Q: What surface of aspartate 1-decarboxylase does this minibinder cover?

A: It covers a set of strands and an adjoining loop, where a hydrophobic patch is bordered by positively charged side chains. All structures and binding outcomes here come from computed predictions of the interface, not from measurement.

Q: The target sequence is: MLRTMMHAKLHRGRVTETRLDYVGSITIDRQLLEEAGILENERVQVLNLMTGERMETYTIAGEPGSGVIGINGAAARRFQVGDQVIIIAYGLFDEEEARRLRPRVLILDDENRVVRRVETGAPAVAPMGTDETGRPAPARPVDRAGSIAET

The 90-residue starting binder is: GEEERERFERVRELFQVGVDDLFVIAIENGRSELVREQREASDEALERADEQPERFEEIFEAGIEIIRKRFPDIPEAAELIRQLRELLRQ

Predicted starting complex, target first:
């Protein structure tokens, strides 16, 4: 059975640019992508902490070490430079991979530099299966306050 | 001392990351209206704790109470509160 699991999360990234005249995507500093284990062209979820909006898009690698987080395309109308975001990557894992998965959670500063890596010993749990009515249950965050990595 | 500074840093990180995770849950459950108010309250608590680190226990206990009242039906909030209080008691 394949499970949808969070494998990477960037906490409190700050939007550094917006570009309406570009294909829908998110530009992320290549160094951040590498540290989080997110590939170019990977589908990510972006949650805007200022507005509560959520979008899904794909990544483009930005200049390494620049701290760039750029919202491109029509979605740029819903973000402003300075907005705080959470960026989450989910993947499909078989049960053995899911049990071995150690999600990479990065905490960013105001310049989008990694100031701490939160490691969890528990598997990431993305949207749970269905409830008794067959509807998807709400997702539960797998990085519950980084409690495992803090020991 | 150094133990208190380390404990402050651990509580601060747990508070910030844990609240961000509650925002994810709120957005996914169609409760995004909770995000702005809690973000403002939590950011204020973090700023006050940074300005007055000797009072971090009092400041974060007040922040915990705000979380408890705003997220009374969310098990993840109750677990975050439990973990925060465990660190504050050390």
């Amino acid at each position: 059975m394949l499970r949808t699991m969070m494998h990477a999360k960037l906490h409190r990234g700050r939007v550094t640019e917006t570009r309406l005249d570009y294909v829908g995507s998110i530009t992320i500093d290549r160094q951040l992508l590498e540290e989080a284990g997110i590939l170019e062209n990977e589908r990510v979820q972006v949650l805007n902490l200022m507005t509560g909006e959520r979008m899904e898009t794909y990544t483009i690698a930005g200049e390494p070490g620049s701290g760039v987080i750029g919202i491109n395309g029509a979605a740029a109308r819903r973000f402003q430079v300075g907005d705080q975001v959470i960026i989450i990557a989910y993947g499909l894992f078989d049960e053995e991979e899911a049990r071995r998965l150690r999600p990479r959670v990065l905490i960013l500063d105001d310049e989008n530099r990694v100031v701490r890596r939160v490691e969890t010993g528990a598997p990431a749990v993305a949207p749970m299966g269905t409830d008794e009515t067959g509807r998807p249950a709400p997702a539960r965050p797998v990085d519950r306050a980084g409690s495992i990595a803090e020991t | 001392g150094e133990e208190e500074r380390e404990r402050f840093e651990r509580v601060r990180e747990l508070f910030q990351v844990g609240v961000d995770d509650l925002f994810v849950i709120a957005i996914e459950n169609g409760r995004s209206e909770l995000v702005r108010e809690q973000r403002e309250a939590s950011d204020e608590a973090l700023e006050r704790a940074d300005e007055q680190p000797e009072r971090f226990e009092e400041i974060f206990e007040a922040g915990i109470e705000i979380i408890r009242k705003r997220f009374p039906d969310i098990p993840e909030a109750a677990e975050l509160i439990r973990q925060l209080r465990e660190l504050l008691r050390q």

How do they meet?

A: On binder helix 1, V17, F23, V24 and I27 cover a patch that includes target L47, L49, I86, I88 and I107. Binder E13, D20 and D21 form salt bridges with target R116, R12 and K9, respectively. Helix 2 lies against target L49, M50 and G52.

Q: What does the mutant G18V/D21M/S32R/E76W do?

A: It is predicted to diminish binding greatly, and it has no reliable placement on the target. Binder D21 pairs with target K9 and hydrogen-bonds to the backbone of target A145, roles methionine cannot fill. Arginine at binder position 32 might also crowd target G52, but the effects cannot be separated.

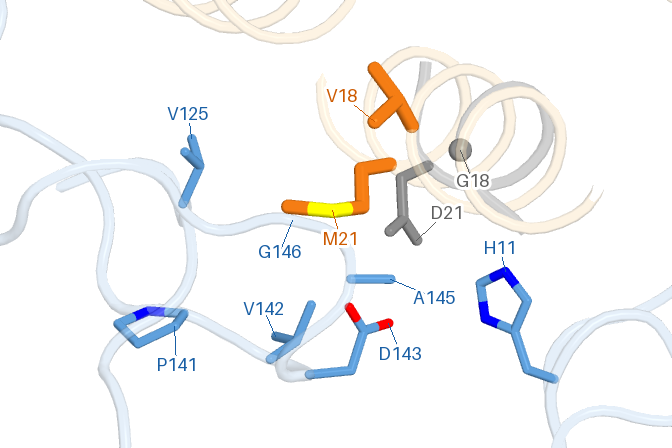
D21M and G18V near target H11, V125 and A145, with old side chains gray, new ones orange and target residues blue. Dashes in these pictures mark polar contacts in a single prediction; the text goes by what most predictions agree on, which may be fewer bonds.

Q: And D21A alone?

A: Predicted affinity is far lower than for the starting design. No dependable pose emerges, but alanine lacks the carboxylate that meets target K9 and A145, suggesting that these polar contacts anchor helix 1.

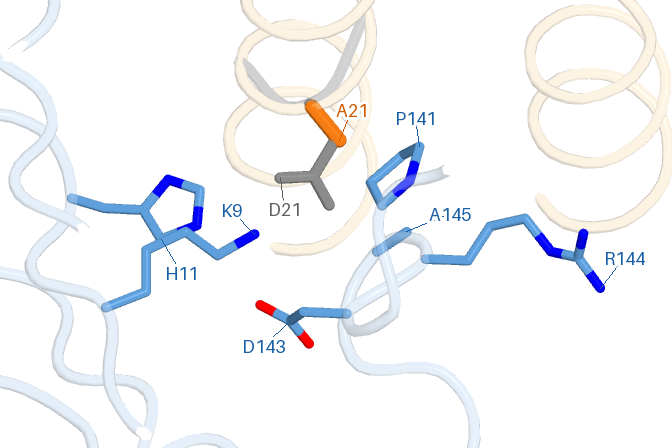
D21A laid onto the earlier pose, near target K9, H11 and A145.

Q: How does G18A/D20L/R39E/L87I fare?

A: It is predicted to destabilize the complex severely, leaving its arrangement uncertain. Leucine cannot reproduce binder D20's salt bridge to target R12 or its hydrogen bond to target H11. Nor can glutamate donate binder R39's hydrogen bond to the target L49 backbone. Either loss could matter.

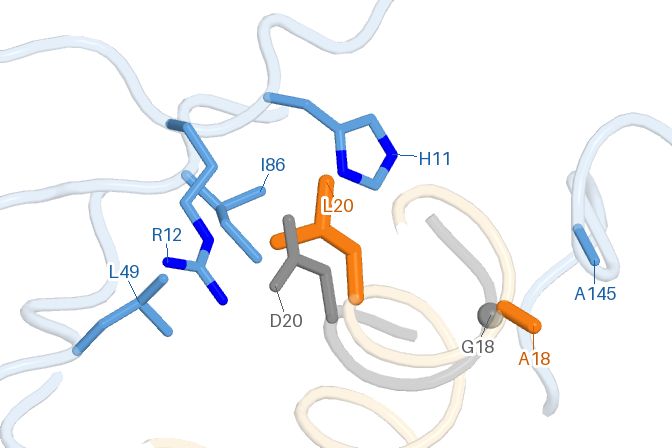
D20L and G18A laid onto the earlier pose, near target H11, R12 and A145.

Q: What about E13D/V35H/R39W?

A: Predicted affinity is much lower, with no trustworthy pose to inspect. In the starting design, binder V35 and R39 both rest against target L49, and rigid rings may fit that loop poorly. Binder E13, the partner of target R116, is shortened too, so the cause remains open.

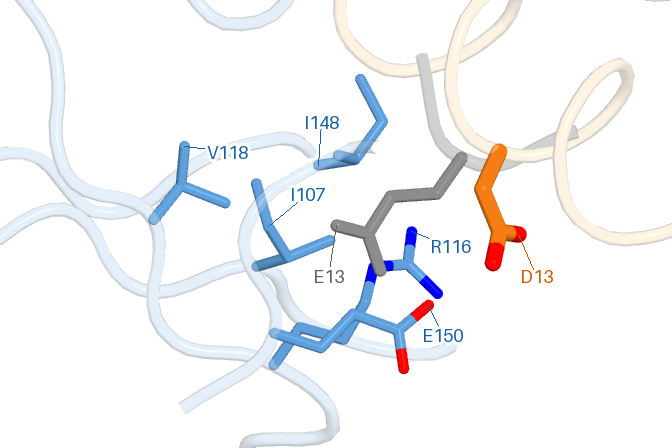
E13D beside target I107 and R116.

Q: What happens with V24A/I27A/E76Q?

A: This mutant is predicted to diminish binding sharply. Binder V24 sits against target L47, I86 and I88, and binder I27 against target L47, G52 and R54. Alanines would probably leave that patch poorly covered, although the mutant's position is unresolved.

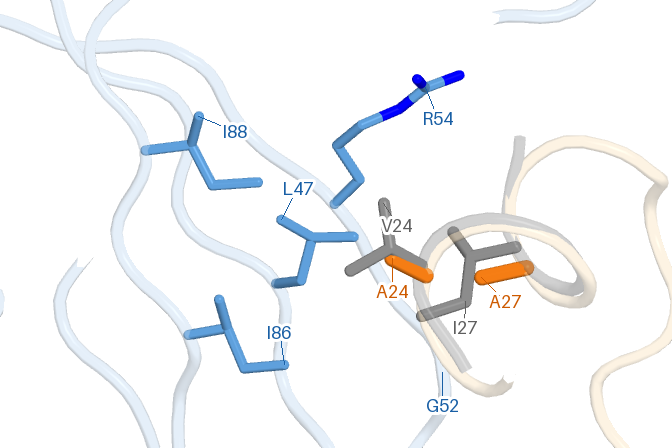
V24A and I27A laid onto the earlier pose, over target L47, R54, I86 and I88.

Q: What does D20N do?

A: It is predicted to destabilize the complex greatly, and no clear binding mode remains. Asparagine keeps roughly the shape of aspartate and can still hydrogen-bond, but it is neutral. The negative charge facing target R12 therefore seems important.

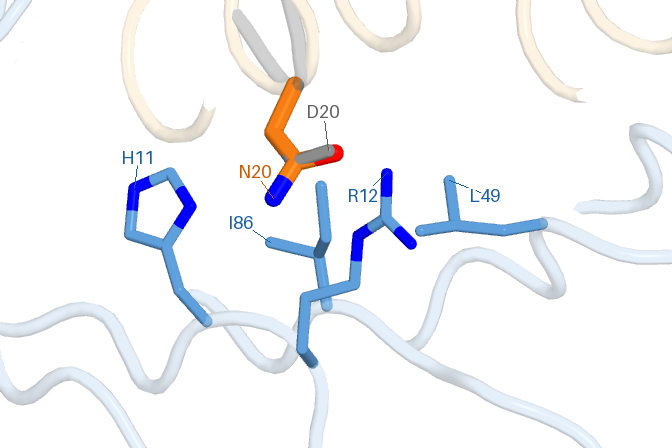
D20N laid onto the earlier pose, among target H11, R12, L49 and I86.

Q: And E13D/L14N/Q16W/D21W?

A: Predicted affinity is far lower, and the new contacts cannot be assigned. Binder L14 and Q16 only graze the target beforehand. Losing the bridge from binder D21 to target K9 could be enough, judging by D21A, though the other replacements may contribute.

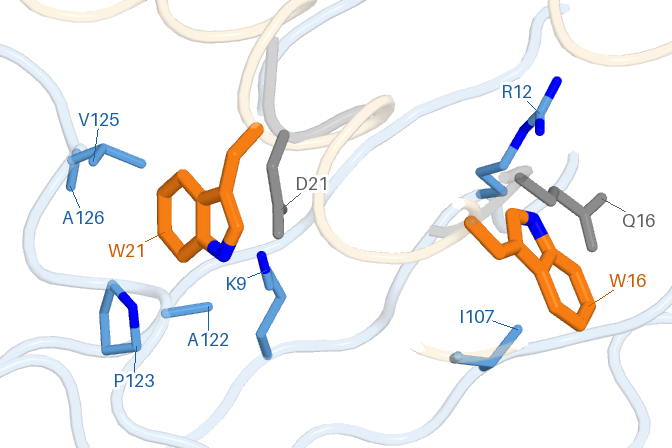
D21W and Q16W with target K9, R12, I107 and V125.

Q: What comes of E28Q?

A: It is predicted to boost binding, and becomes the best design so far. Binder E28, on helix 1, only brushes target Q45, R54 and Y90, whereas glutamine hydrogen-bonds to Q45 and Y90. An amide can donate as well as accept hydrogen bonds, which may suit these partners. The binder shifts, and its V17 leaves target A145.

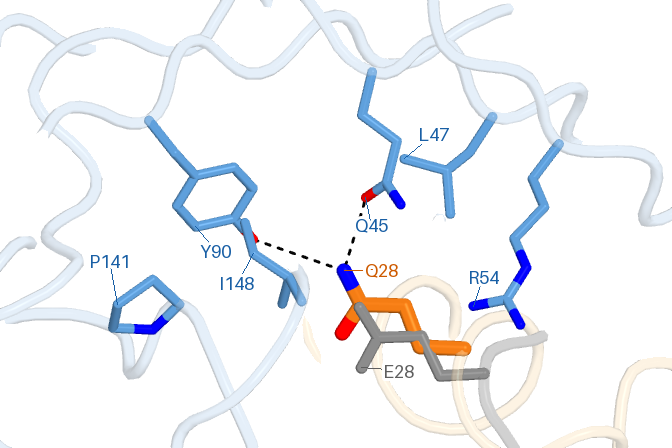
E28Q near target Q45, R54 and Y90, with the old binder laid onto the new pose.

Q: With Q28 kept in the binder, what does Q16R do?

A: Predicted affinity is essentially unchanged, so the replacement is not kept. Binder Q16 has no consistent partner, and arginine puts a positive charge near target R12. As the pose adjusts, binder D43 loses its bridge to R12 and binder R39 its packing against target L49. These contacts do not explain the lack of a penalty.

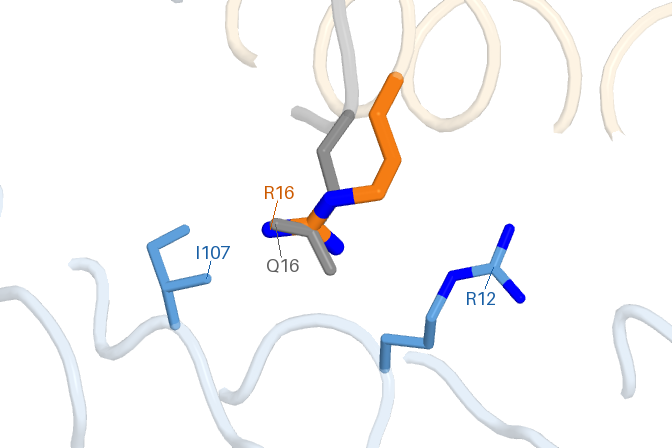
Q16R beside target R12 and I107.

Q: How about F23L/K69E/L80Y/L87V?

A: Together they are predicted to stabilize the complex, and all are carried forward. Binder L23 lies against target L49 as the phenylalanine does, while the other new residues, on helices 3 and 4, make no lasting target contact. Binder D20 moves its packing from target H11 to L49, and binder V35 gains target G52. The smaller leucine may let the helices settle differently, but its share is not isolated.

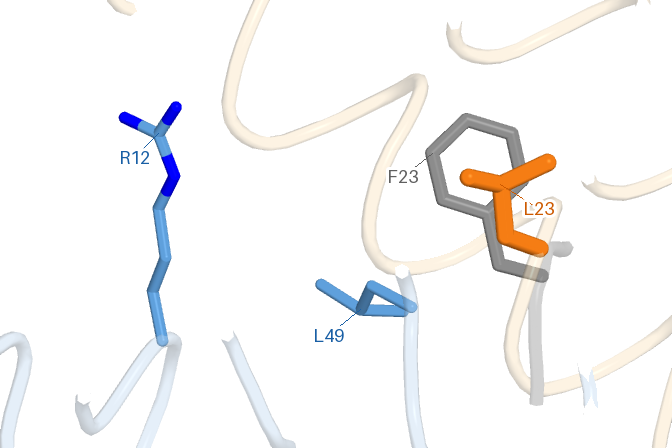
F23L beside target L49 and R12.

Q: What does Q28E do in this background?

A: Predicted affinity is lower, so glutamine stays. The hydrogen bonds to target Q45 and Y90 give way to glancing contact, and extra packing by binder E13 and D20 apparently does not compensate. The amide is thus favored in both backgrounds.

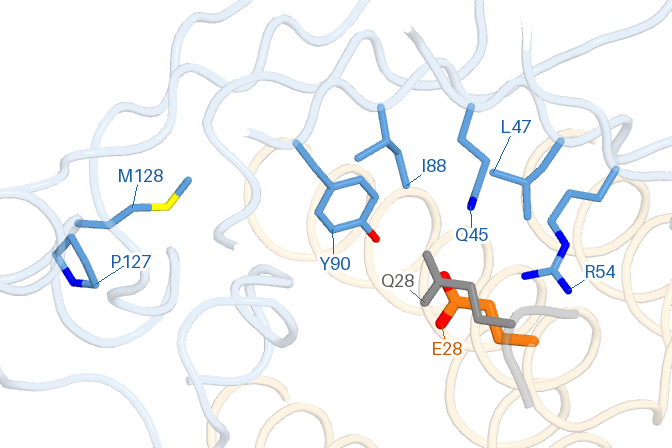
Q28E among target Q45, R54 and Y90.

Q: What is the result of V17L/V24A/V35N/E76R?

A: The mutant is predicted to diminish binding greatly. Binder L17 reaches target I107 and binder R76 meets target A122, but alanine at position 24 only skims target L47 and I86. On helix 2, N35 loses target G52, and R39 loses its hydrogen bond to the target L49 backbone. The central losses plausibly outweigh the gains.

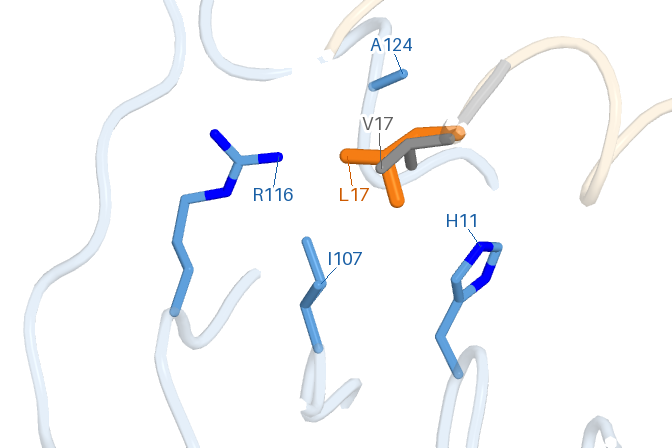
V17L near target H11 and I107, with the old binder laid onto the new pose.

Q: And E13K/R39Y/E76R/Q83M?

A: Predicted affinity is much lower, with no credible docked arrangement. In the best design so far, binder R39 hydrogen-bonds to the backbone of target L49 and M50, which tyrosine is unlikely to match. E13K may also bring a repelling charge toward target R116.

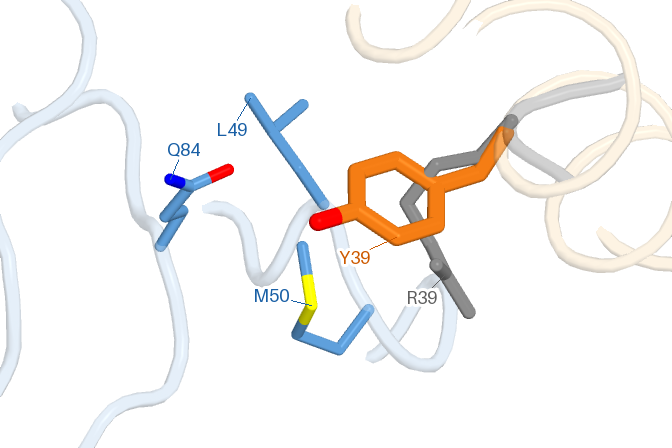
R39Y laid onto the earlier pose, beside target L49, M50 and Q84.

Q: Where does E13D/G18A/I27A/Y80I lead?

A: It is predicted to destabilize the complex severely. Binder I27's contacts with target L47, G52 and R54 give way to alanine against target T51. In the shifted pose, binder L23, V24 and Q28 lose contacts with target L49, I86 and Q45, respectively. Binder D13 bridges to target R116 and binder I80 meets target V125, but these seem poor substitutes for the central packing.

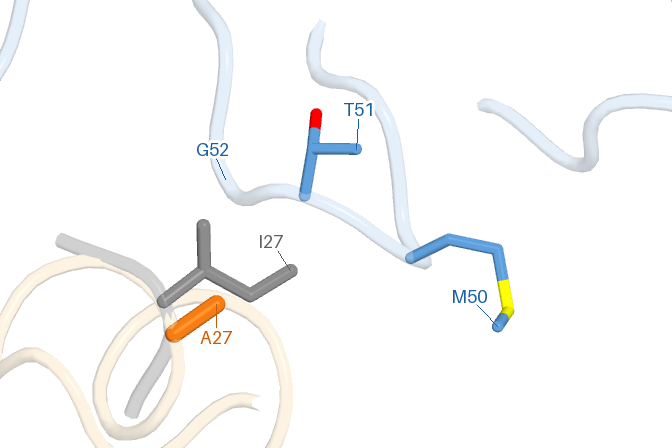
I27A near target M50, T51 and G52, with the old binder laid onto the new pose.

Q: What does R10E/V17I/D43E do?

A: It is predicted to boost binding, giving a new best design so far. Binder V17 hardly reaches target H11, whereas the larger isoleucine rests against both H11 and I107. Binder D20 also gains packing against target H11 and R12. Binder E10 has no stable partner and E43 only grazes target R12, though added negative charge may suit this basic surface. Packing and charge could both contribute.

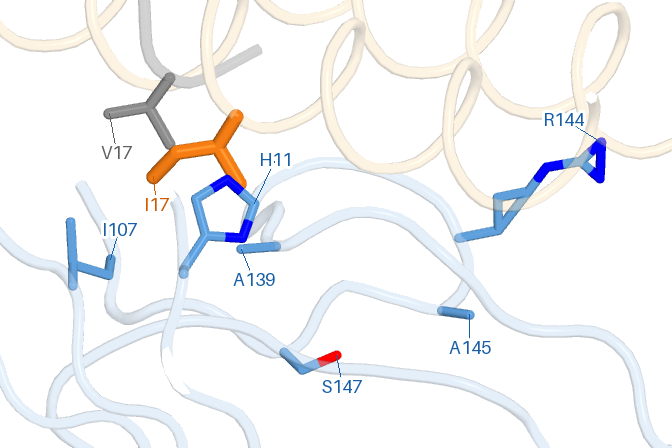
V17I beside target H11 and I107.

Q: From there, how does L14Q/I27E/Q28W/Q90M fare?

A: Predicted affinity is far lower, and the binder cannot be placed with confidence. I27E would put a charge against hydrophobic target L47, while Q28W removes the amide that bonds to target Q45 and Y90. Both are likelier causes than replacing binder L14 and Q90, which lack regular target contacts.

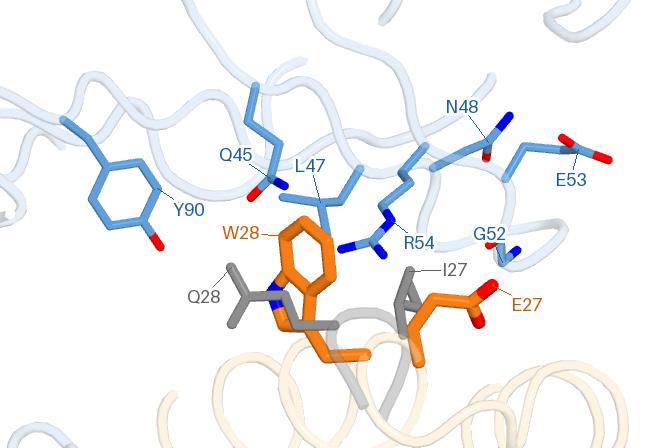
Q28W and I27E laid onto the earlier pose, near target Q45, L47, R54 and Y90.

Q: What about I17N/L23Y/V24L/Q90W?

A: These are predicted to diminish binding sharply, leaving no well-defined pose. Asparagine would weaken the nonpolar contact that binder I17 makes with target I107. Tyrosine against target L49, and leucine against target L47 and I86, may be too bulky, but no single replacement can be blamed.

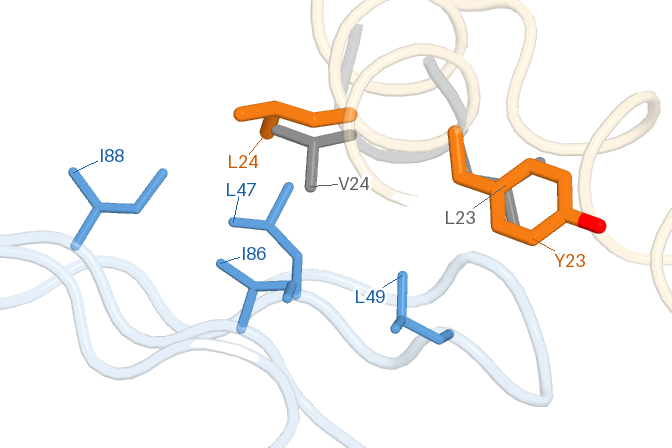
V24L and L23Y laid onto the earlier pose, over target L47, L49, I86 and I88.

Q: And F8Y/Q16R/Q52D/R85E?

A: Predicted affinity is higher, and all are kept. Binder Y8, D52 and E85 make no persistent target contact. Binder R16 lies against target R12, as Q16 does in the preceding best design, now with like charges close together. The pose shifts: binder E10 takes over from E13 in bridging to target R116, and binder D20 loses packing against target R12. Q16R alone makes little difference in an earlier background, and the contacts do not clearly explain this gain.

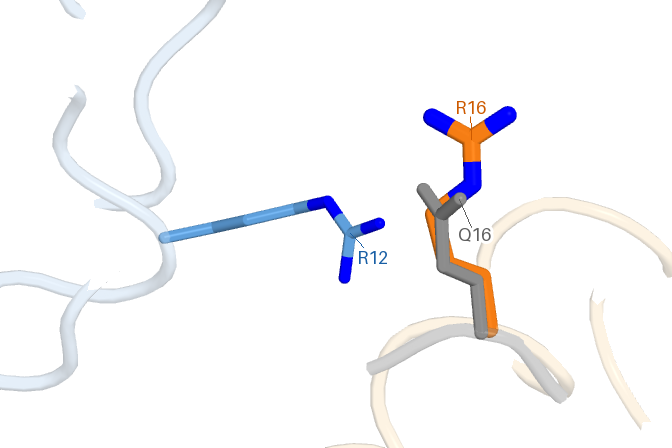
Q16R beside target R12, with the old binder laid onto the new pose.

Q: Which design is best overall?

A: That last mutant, with a confidently modelled interface and far higher predicted affinity than the start. It carries F8Y/R10E/Q16R/V17I/F23L/E28Q/D43E/Q52D/K69E/L80Y/R85E/L87V.

Its sequence is: GEEERERYEEVRELFRIGVDDLLVIAIQNGRSELVREQREASEEALERADEDPERFEEIFEAGIEIIRERFPDIPEAAEYIRQLEEVLRQ

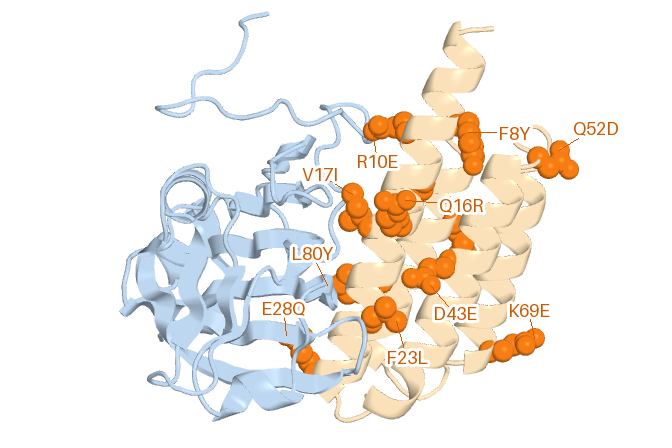
The final complex, with the target pale blue, the binder pale orange and side chains that differ from the start as orange spheres.

Q: So what does this target want from a binder?

A: The predictions favor a helix with a closely fitted hydrophobic face and specific polar partners around it. Medium-sized aliphatic side chains supply that face: binder I17 on target I107, L23 on target L49, V24 on target L47 and I86, and I27 on target L47, G52 and R54. That evidence comes from combined replacements, so the individual preferences are less certain.

Single replacements give the clearest support to aspartate at binder position 20, facing target H11 and R12, aspartate at 21, facing target K9, and glutamine at 28, facing target Q45 and Y90. The favored designs also keep binder R39 against the target backbone around L49 and M50, and an acid at binder position 10 or 13 near target R116.

The predictions argue against removing the charge of binder D20 or D21, or putting glutamate at position 28. More tentatively, they disfavor shrinking binder V24 or I27 to alanine, adding polar or oversized groups to the hydrophobic face, and replacing binder R39.